The target is a cytoplasmic protein from Desulfonatronospira.

Target sequence: MGKVTSLPGRNCVYYSFGRCKYEEYLNPGYQSSWQCRVLAFLEKDYDGLISKADAFDLSFDQVEKIWEKRFAGIGSWADLCGSYLPAGSEDDRCACLFGNACVLMMPECTGVCRLYRPRVQKDIES

Starting minibinder: PKSKYAKDFKRALANKDFKKVRKLIKKYSKKEGLEAIEFFRSELDKVVEDFPKEVAKFYNQLDFYEKYFFKKQ

All structures and effects on binding here are computed, not measured, and reflect how a structure prediction model rates the interface.

## Design 1

What follows from mutating the binder's Lys53 to Asn and Tyr65 to Phe? Lys53 has no steady contact, while Tyr65 packs against and hydrogen-bonds to target Glu43.

The design scores far below the template, meaning the best binder so far, here the starting one. No reliable pose emerges. Phe lacks the hydroxyl that can bond to Glu43, a possible cause.

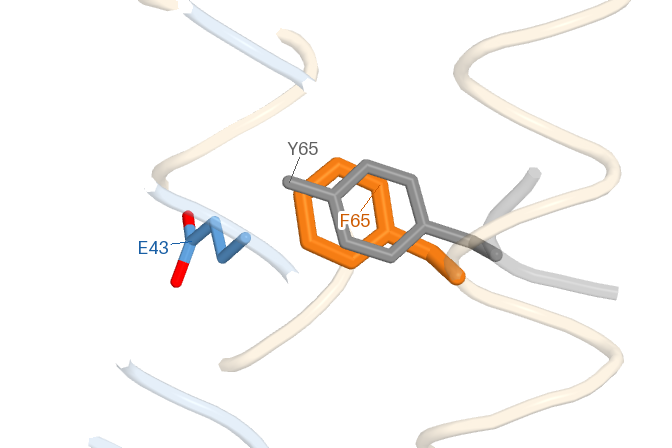
Tyr65 to Phe beside target Glu43, with the old side chain gray, the new one orange and target residues blue. Throughout, dashed lines are the polar contacts of just the one model drawn; the description keeps to bonds found in a majority of the models.

## Design 2

How does the binder fare with Lys30 to Asn, Asp63 to Ile and Lys67 to Gln? Lys30 forms a salt bridge with target Glu43 and a backbone hydrogen bond with Asn100. Asp63 has no steady partner, and Lys67 grazes target Glu68.

The mutations are predicted to destabilize the complex, and the pose is uncertain. Neutral Asn cannot keep the salt bridge, which may contribute.

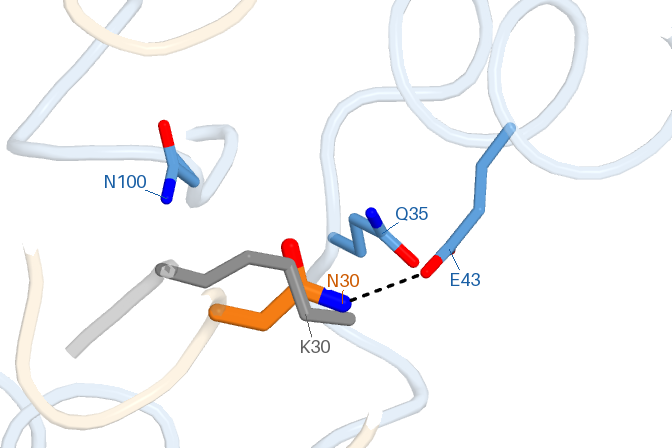
Lys30 to Asn, with target Gln35, Glu43 and Asn100.

## Design 3

What about Lys30 to Arg with Lys67 to Tyr? These binder lysines pair with target Glu43 and brush Glu68, respectively.

The result is a predicted loss, without a dependable pose. Arg preserves the charge at 30, and no contacts are available to explain the decline.

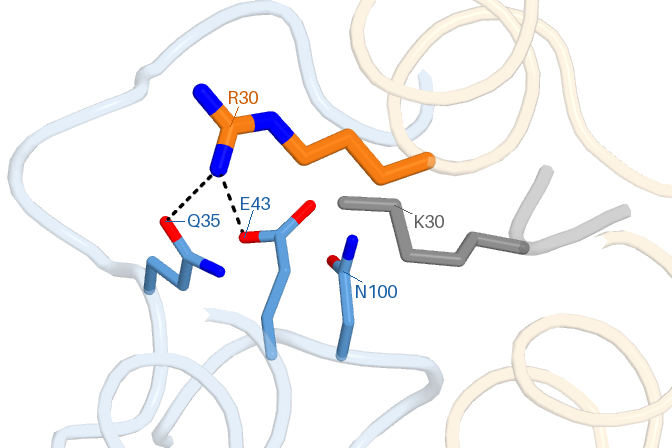
Lys30 to Arg near target Gln35, Glu43 and Asn100.

## Design 4

Suppose the binder takes Ala56 to Val and Tyr65 to Lys? Ala56 lightly touches target Phe60, and Tyr65 rests on Glu43.

The modelled interface deteriorates sharply, and the binder cannot be placed with confidence. Lys could pair with Glu43, but charge may be no substitute for the ring. Val56 could also be responsible.

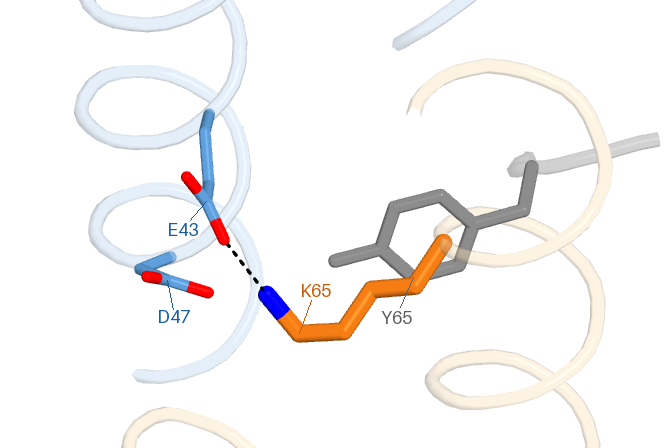
Tyr65 to Lys, with target Glu43 and Asp47.

## Design 5

What happens when Lys30 to Arg accompanies Asp63 to Tyr? The binder's Lys30 engages target Glu43 and Asn100, while Asp63 makes no lasting contact.

Binding is predicted to diminish greatly. With no trustworthy pose, the cause stays open.

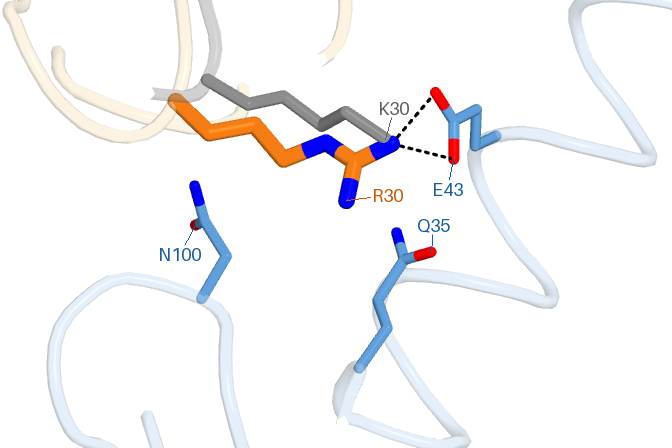
Lys30 to Arg alongside target Gln35, Glu43 and Asn100.

## Design 6

What do Asn60 to Met and Gln73 to His do? The binder's Asn60 hydrogen-bonds to target Tyr46, and its terminal Gln73 has no steady partner.

They are predicted to stabilize the complex, and this becomes the template. Met60 keeps a backbone hydrogen bond with Tyr46 and packs against target Ile50, Phe60 and Val63, a hydrophobic patch that plausibly suits it. His73 stays unengaged. Binder Arg22 and Gln61 also gain bonds to target Asp47.

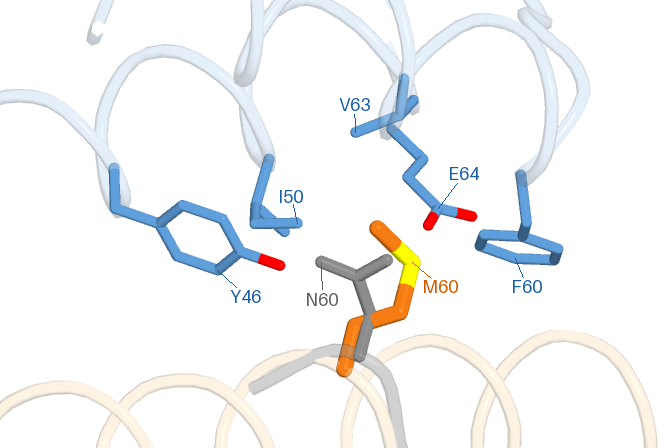
Asn60 to Met among target Tyr46, Ile50, Phe60 and Val63.

## Design 7

How do Tyr65 to His and Lys71 to Asn compare? Binder Tyr65 bonds to and packs on target Glu43, and Lys71, in a loop, lies against target Asp91.

The design scores below the template. His65 retains the hydrogen bond but not the packing, and Asn71 only skims Asp91 and Arg93. The bond alone may be insufficient at 65.

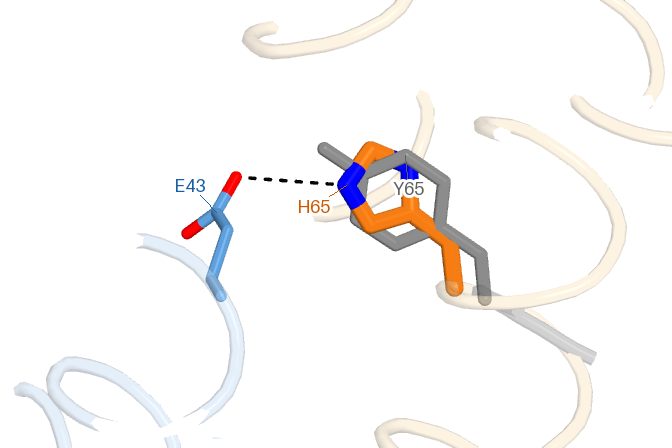
Tyr65 to His beside target Glu43.

## Design 8

What comes of Lys30 to Arg, Glu35 to Lys and Gln61 to Met? Binder Lys30 contacts target Glu43 and Asn100, Glu35 has no steady contact, and Gln61 hydrogen-bonds to target Asp47.

Predicted binding is about unchanged, so the template stays. Arg30 keeps the salt bridge and adds target Gln35, Lys35 remains free, and Met61 brushes Tyr46, Asp47 and Ile50. Arg30 thus seems tolerable here, so its companions may explain the earlier losses.

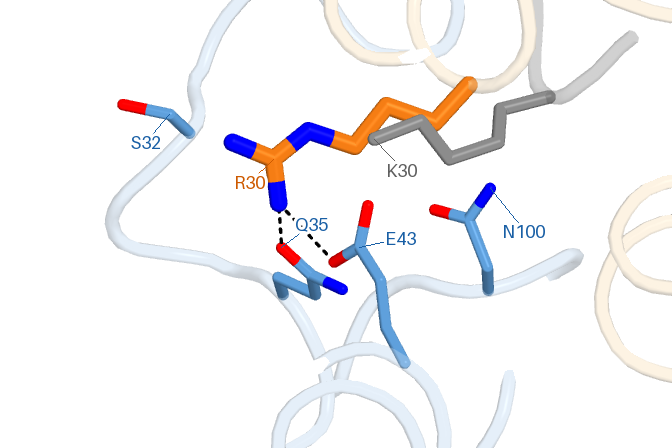
Lys30 to Arg, with target Ser32, Gln35, Glu43 and Asn100.

## Design 9

And Lys31 to Thr, Lys53 to Arg and Gln61 to Ile? Binder Lys31 grazes target Pro28 and Gly29, Lys53 now pairs with Asp57, and Gln61 bonds to Asp47.

The modelled interface improves, and all three are carried forward. Thr31 settles against Pro28 and Gly29, and Ile61 against Ile50. Arg53 forms salt bridges with target Asp54 and Asp57 and hydrogen bonds to the backbone of Ala53 and Leu58. Closer packing and Arg's broad charged tip could each help.

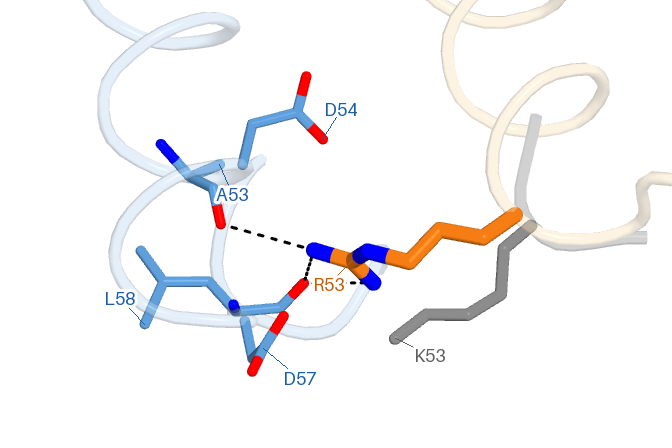
Lys53 to Arg near target Ala53, Asp54, Asp57 and Leu58.

## Design 10

What is the effect of Met60 to Ile, Phe64 to Ile and Phe70 to Gln? Binder Met60 covers the Ile50 patch, Phe64 packs against target Leu42, Glu43, Tyr46 and Trp67, and Phe70 skims Asn100.

A large loss is predicted. Ile60 gives up Tyr46 and Val63, Ile64 gives up Leu42 and Glu43, and Gln70 just grazes Arg93. The shorter, branched side chains probably fill this surface less well.

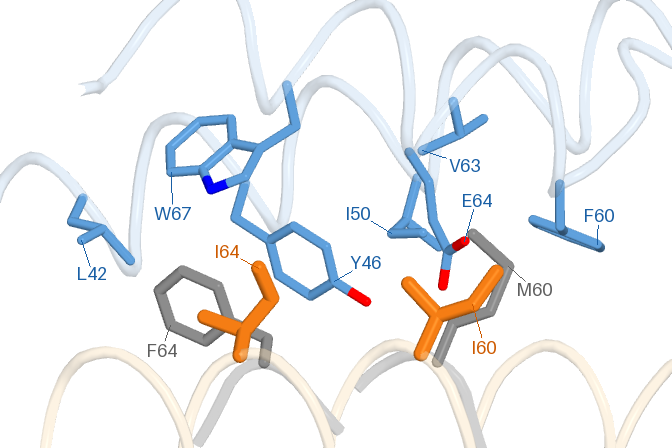
Met60 to Ile and Phe64 to Ile, with target Leu42, Tyr46, Ile50, Phe60, Val63 and Trp67.

## Design 11

What if Thr31 to Lys, Arg53 to Lys and Met60 to Asn restore the original binder residues? The template's side chains contact the target's Pro28 loop, the Asp54 region and the Ile50 patch, respectively.

The design scores about level with the template, which is kept. Lys31 touches only lightly, Lys53 pairs with Asp57, and Asn60 contacts target Tyr46, Phe60 and Val63. None of the replaced residues appears essential, hinting that the retained Ile61 matters.

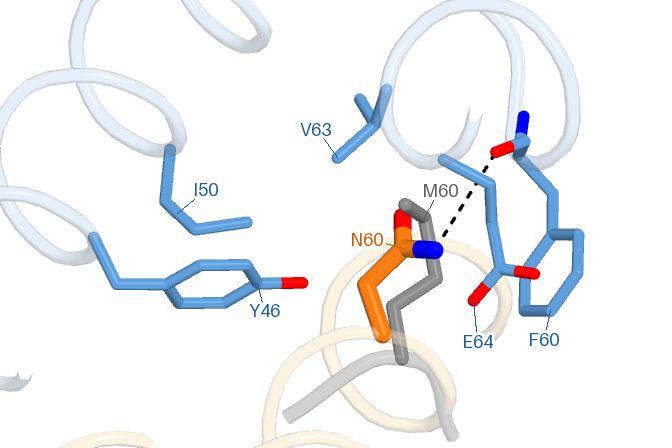
Met60 to Asn among target Tyr46, Ile50, Phe60 and Val63.

## Design 12

How does the complex respond to Tyr68 to Arg and Phe69 to Tyr? Binder Tyr68 packs on target Trp67 and Phe71 and hydrogen-bonds with Trp67 and, through backbone, Arg93. Phe69 lies against Leu39, Glu43 and Asn100.

Strong destabilization is predicted, with no reliable pose. A charge may suit the aromatic patch poorly, though the added hydroxyl at 69 could also interfere.

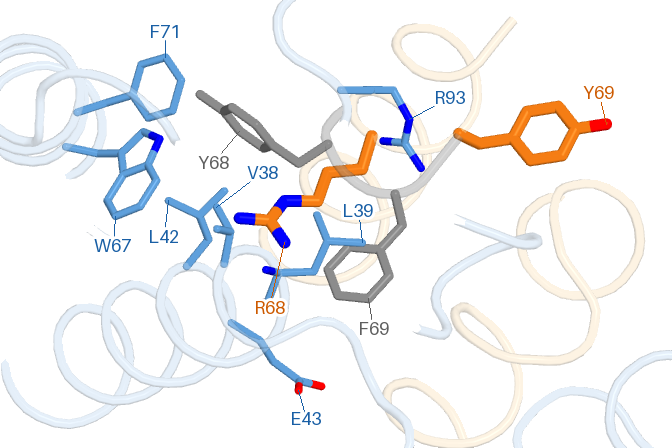
Tyr68 to Arg and Phe69 to Tyr laid onto the template's pose, with target Leu39, Glu43, Trp67, Phe71 and Arg93.

## Design 13

What do Ser29 to Thr and Tyr59 to Lys bring? Neither binder position steadily contacts the target.

The pair is predicted to boost binding and joins the template. Neither new residue makes steady contact, so the gain has no direct explanation. Elsewhere, binder Arg22 gains target Ile50 while Met60 loses it, Lys30 trades Asn100 for Gln35, and Thr31 reaches Tyr30.

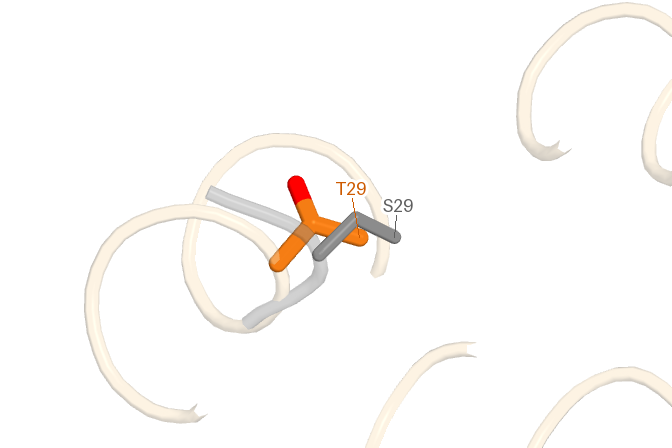
Ser29 to Thr, with no target residue close enough to draw.

## Design 14

What about Lys57 to Met, Ile61 to His and Phe69 to Leu? Binder Lys57 forms a salt bridge with target Asp54 and packs on Ile50 and Phe60. Ile61 touches Ile50, and Phe69 spans Gln35, Leu39, Glu43 and Asn100.

The design scores far below the template. Met57 retains only Phe60, His61 shifts to Tyr46 and Asp47, and Leu69 packs only on Leu39, with a backbone bond to Arg93. Binder Arg22 also releases Asp47 and Ser51. Lost charge pairing and packing probably both contribute.

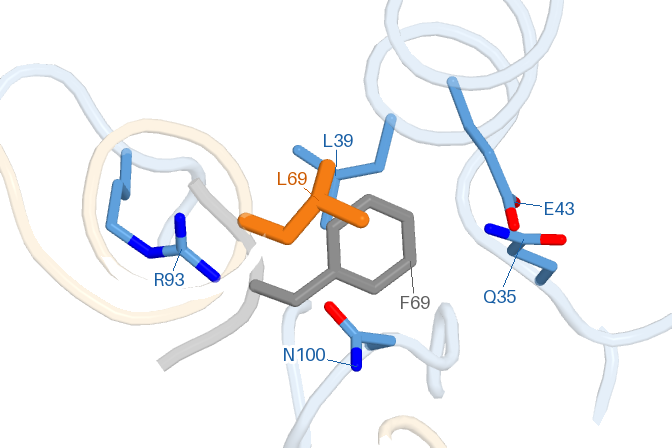
Phe69 to Leu, with target Gln35, Leu39, Glu43, Arg93 and Asn100.

## Design 15

How do Arg53 to Lys and Phe69 to Asn fare? Binder Arg53 now bonds to the backbone of target Ala53 and Leu58 and packs on Phe60. Phe69 covers the surface around Leu39.

The modelled interface deteriorates markedly. Lys53 pairs with Asp57, Asn69 keeps only Asn100, and binder Tyr68 stops packing on Trp67. Since Lys53 is tolerated in design 11, the small, polar Asn69 is the likelier cause.

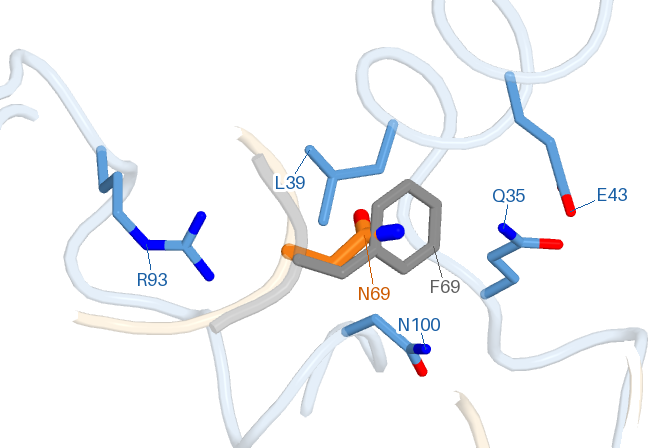
Phe69 to Asn near target Gln35, Leu39, Glu43 and Asn100.

## Design 16

What follows from Lys26 to Asn and Phe69 to Trp? Both binder residues pack on target Glu43, and Phe69 also meets Gln35, Leu39 and Asn100.

Predicted binding diminishes steeply. Asn26 has no steady contact, and Trp69 keeps all but Gln35, which binder Lys30 also loses. Shortening residue 26 or crowding at 69 could be responsible.

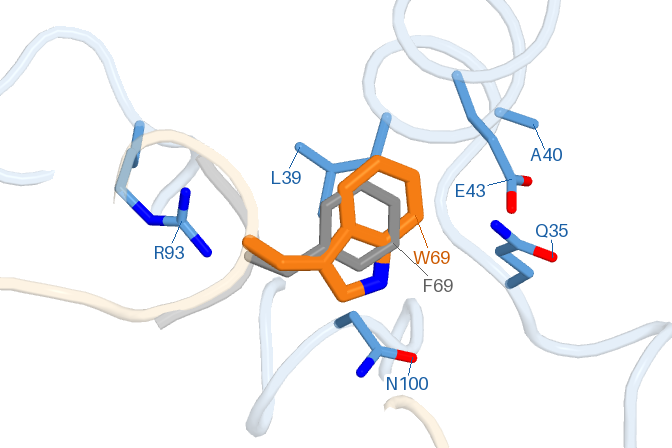
Phe69 to Trp, with target Gln35, Leu39, Ala40, Glu43 and Asn100.

## Design 17

What if Phe69 to Trp comes with Arg22 to Asn and Arg53 to His? Binder Arg22 forms a salt bridge with target Asp47, bonds to Ser51 and packs on Ile50. Arg53 holds the target backbone, and Phe69 sits by Leu39.

This is a predicted loss. Asn22 disengages and His53 hydrogen-bonds to Asp54. Trp69 preserves the ring's contacts and adds a backbone bond to Arg93, so losing the arginines may matter more.

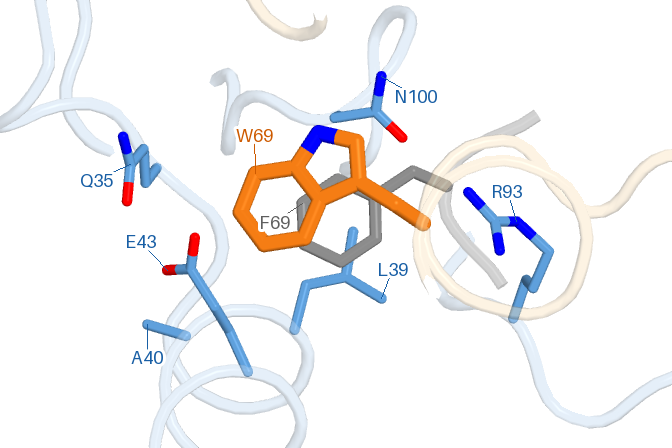
Phe69 to Trp among target Gln35, Leu39, Glu43, Arg93 and Asn100.

## Design 18

What results from Arg53 to Gln and Tyr65 to Trp? Binder Arg53 contacts target Ala53, Leu58 and Phe60, while Tyr65 bonds to and packs on Glu43.

The complex is predicted to be much less stable. Gln53 makes no steady contact, and Trp65 packs on Glu43 without the hydrogen bond. Position 65 may need both interactions, though Gln53 could share the blame.

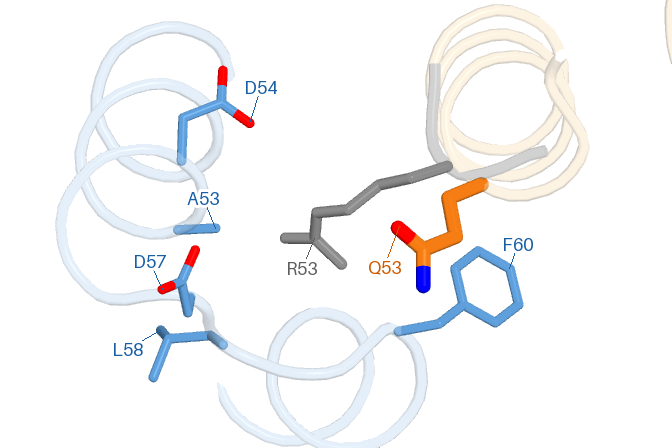
Arg53 to Gln near target Ala53, Asp54, Asp57, Leu58 and Phe60.

## Design 19

How does Arg53 to Gln fare with Tyr68 to Leu? Binder Arg53 grips the target backbone at Ala53 and Leu58, and Tyr68 engages Trp67, Phe71 and Arg93.

The design scores far below the template. Gln53 is again unengaged. Leu68 keeps the backbone bond to Arg93 but leaves the aromatic residues for Leu39, Leu42 and Glu43, suggesting that hydrophobicity alone cannot replace Tyr.

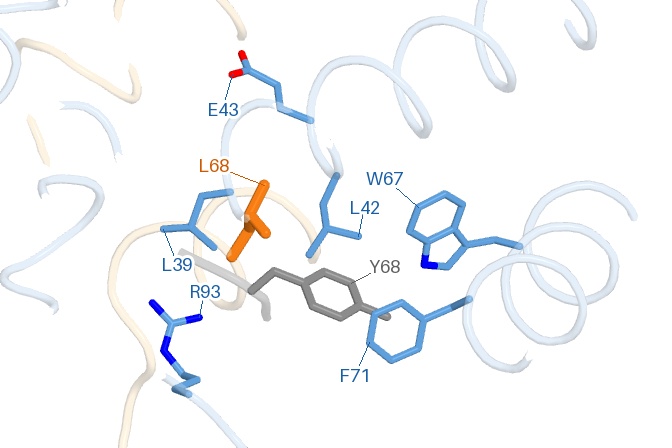
Tyr68 to Leu, with target Leu39, Leu42, Glu43, Trp67, Phe71 and Arg93.

## What the target wants

Design 13 is the best overall, scoring far above the start with a confidently predicted interface. It carries Ser29 to Thr, Lys31 to Thr, Lys53 to Arg, Tyr59 to Lys, Asn60 to Met, Ile61 in place of Gln, and Gln73 to His.

Final sequence: PKSKYAKDFKRALANKDFKKVRKLIKKYTKTEGLEAIEFFRSELDKVVEDFPREVAKFKMILDFYEKYFFKKH

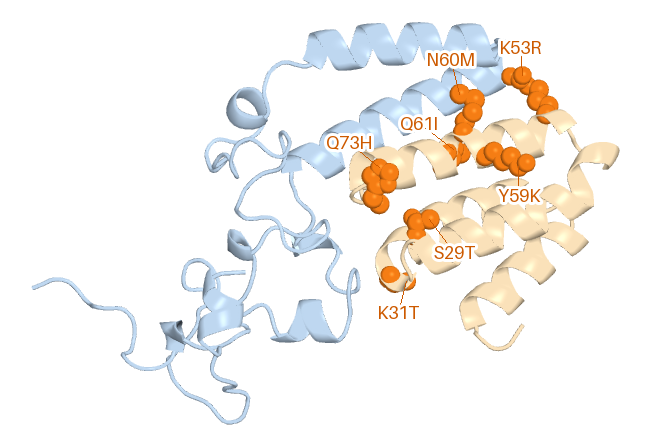
The final complex, with the target pale blue, the binder pale orange and side chains that differ from the start as orange spheres.

The predictions favor an aromatic core on the binder's fourth helix: Phe64 against target Leu42, Tyr46 and Trp67, Tyr65 bonding to and packing on Glu43, Tyr68 against Trp67 and Phe71, and Phe69 over Leu39. Beside it, they favor Ile61 on target Ile50 and accept Met or Asn at 60.

Around this core, they favor long, positive binder side chains: Arg22 at target Asp47, Lys26 and Lys30 at Glu43, Lys57 at Asp54, and Arg or Lys at 53 near the Asp57 loop.

The changes to avoid are replacing the core aromatics, even with similar rings, and neutralizing those positive residues. Every such design scores lower, although the mutations always come in combination, so each one's share remains an inference.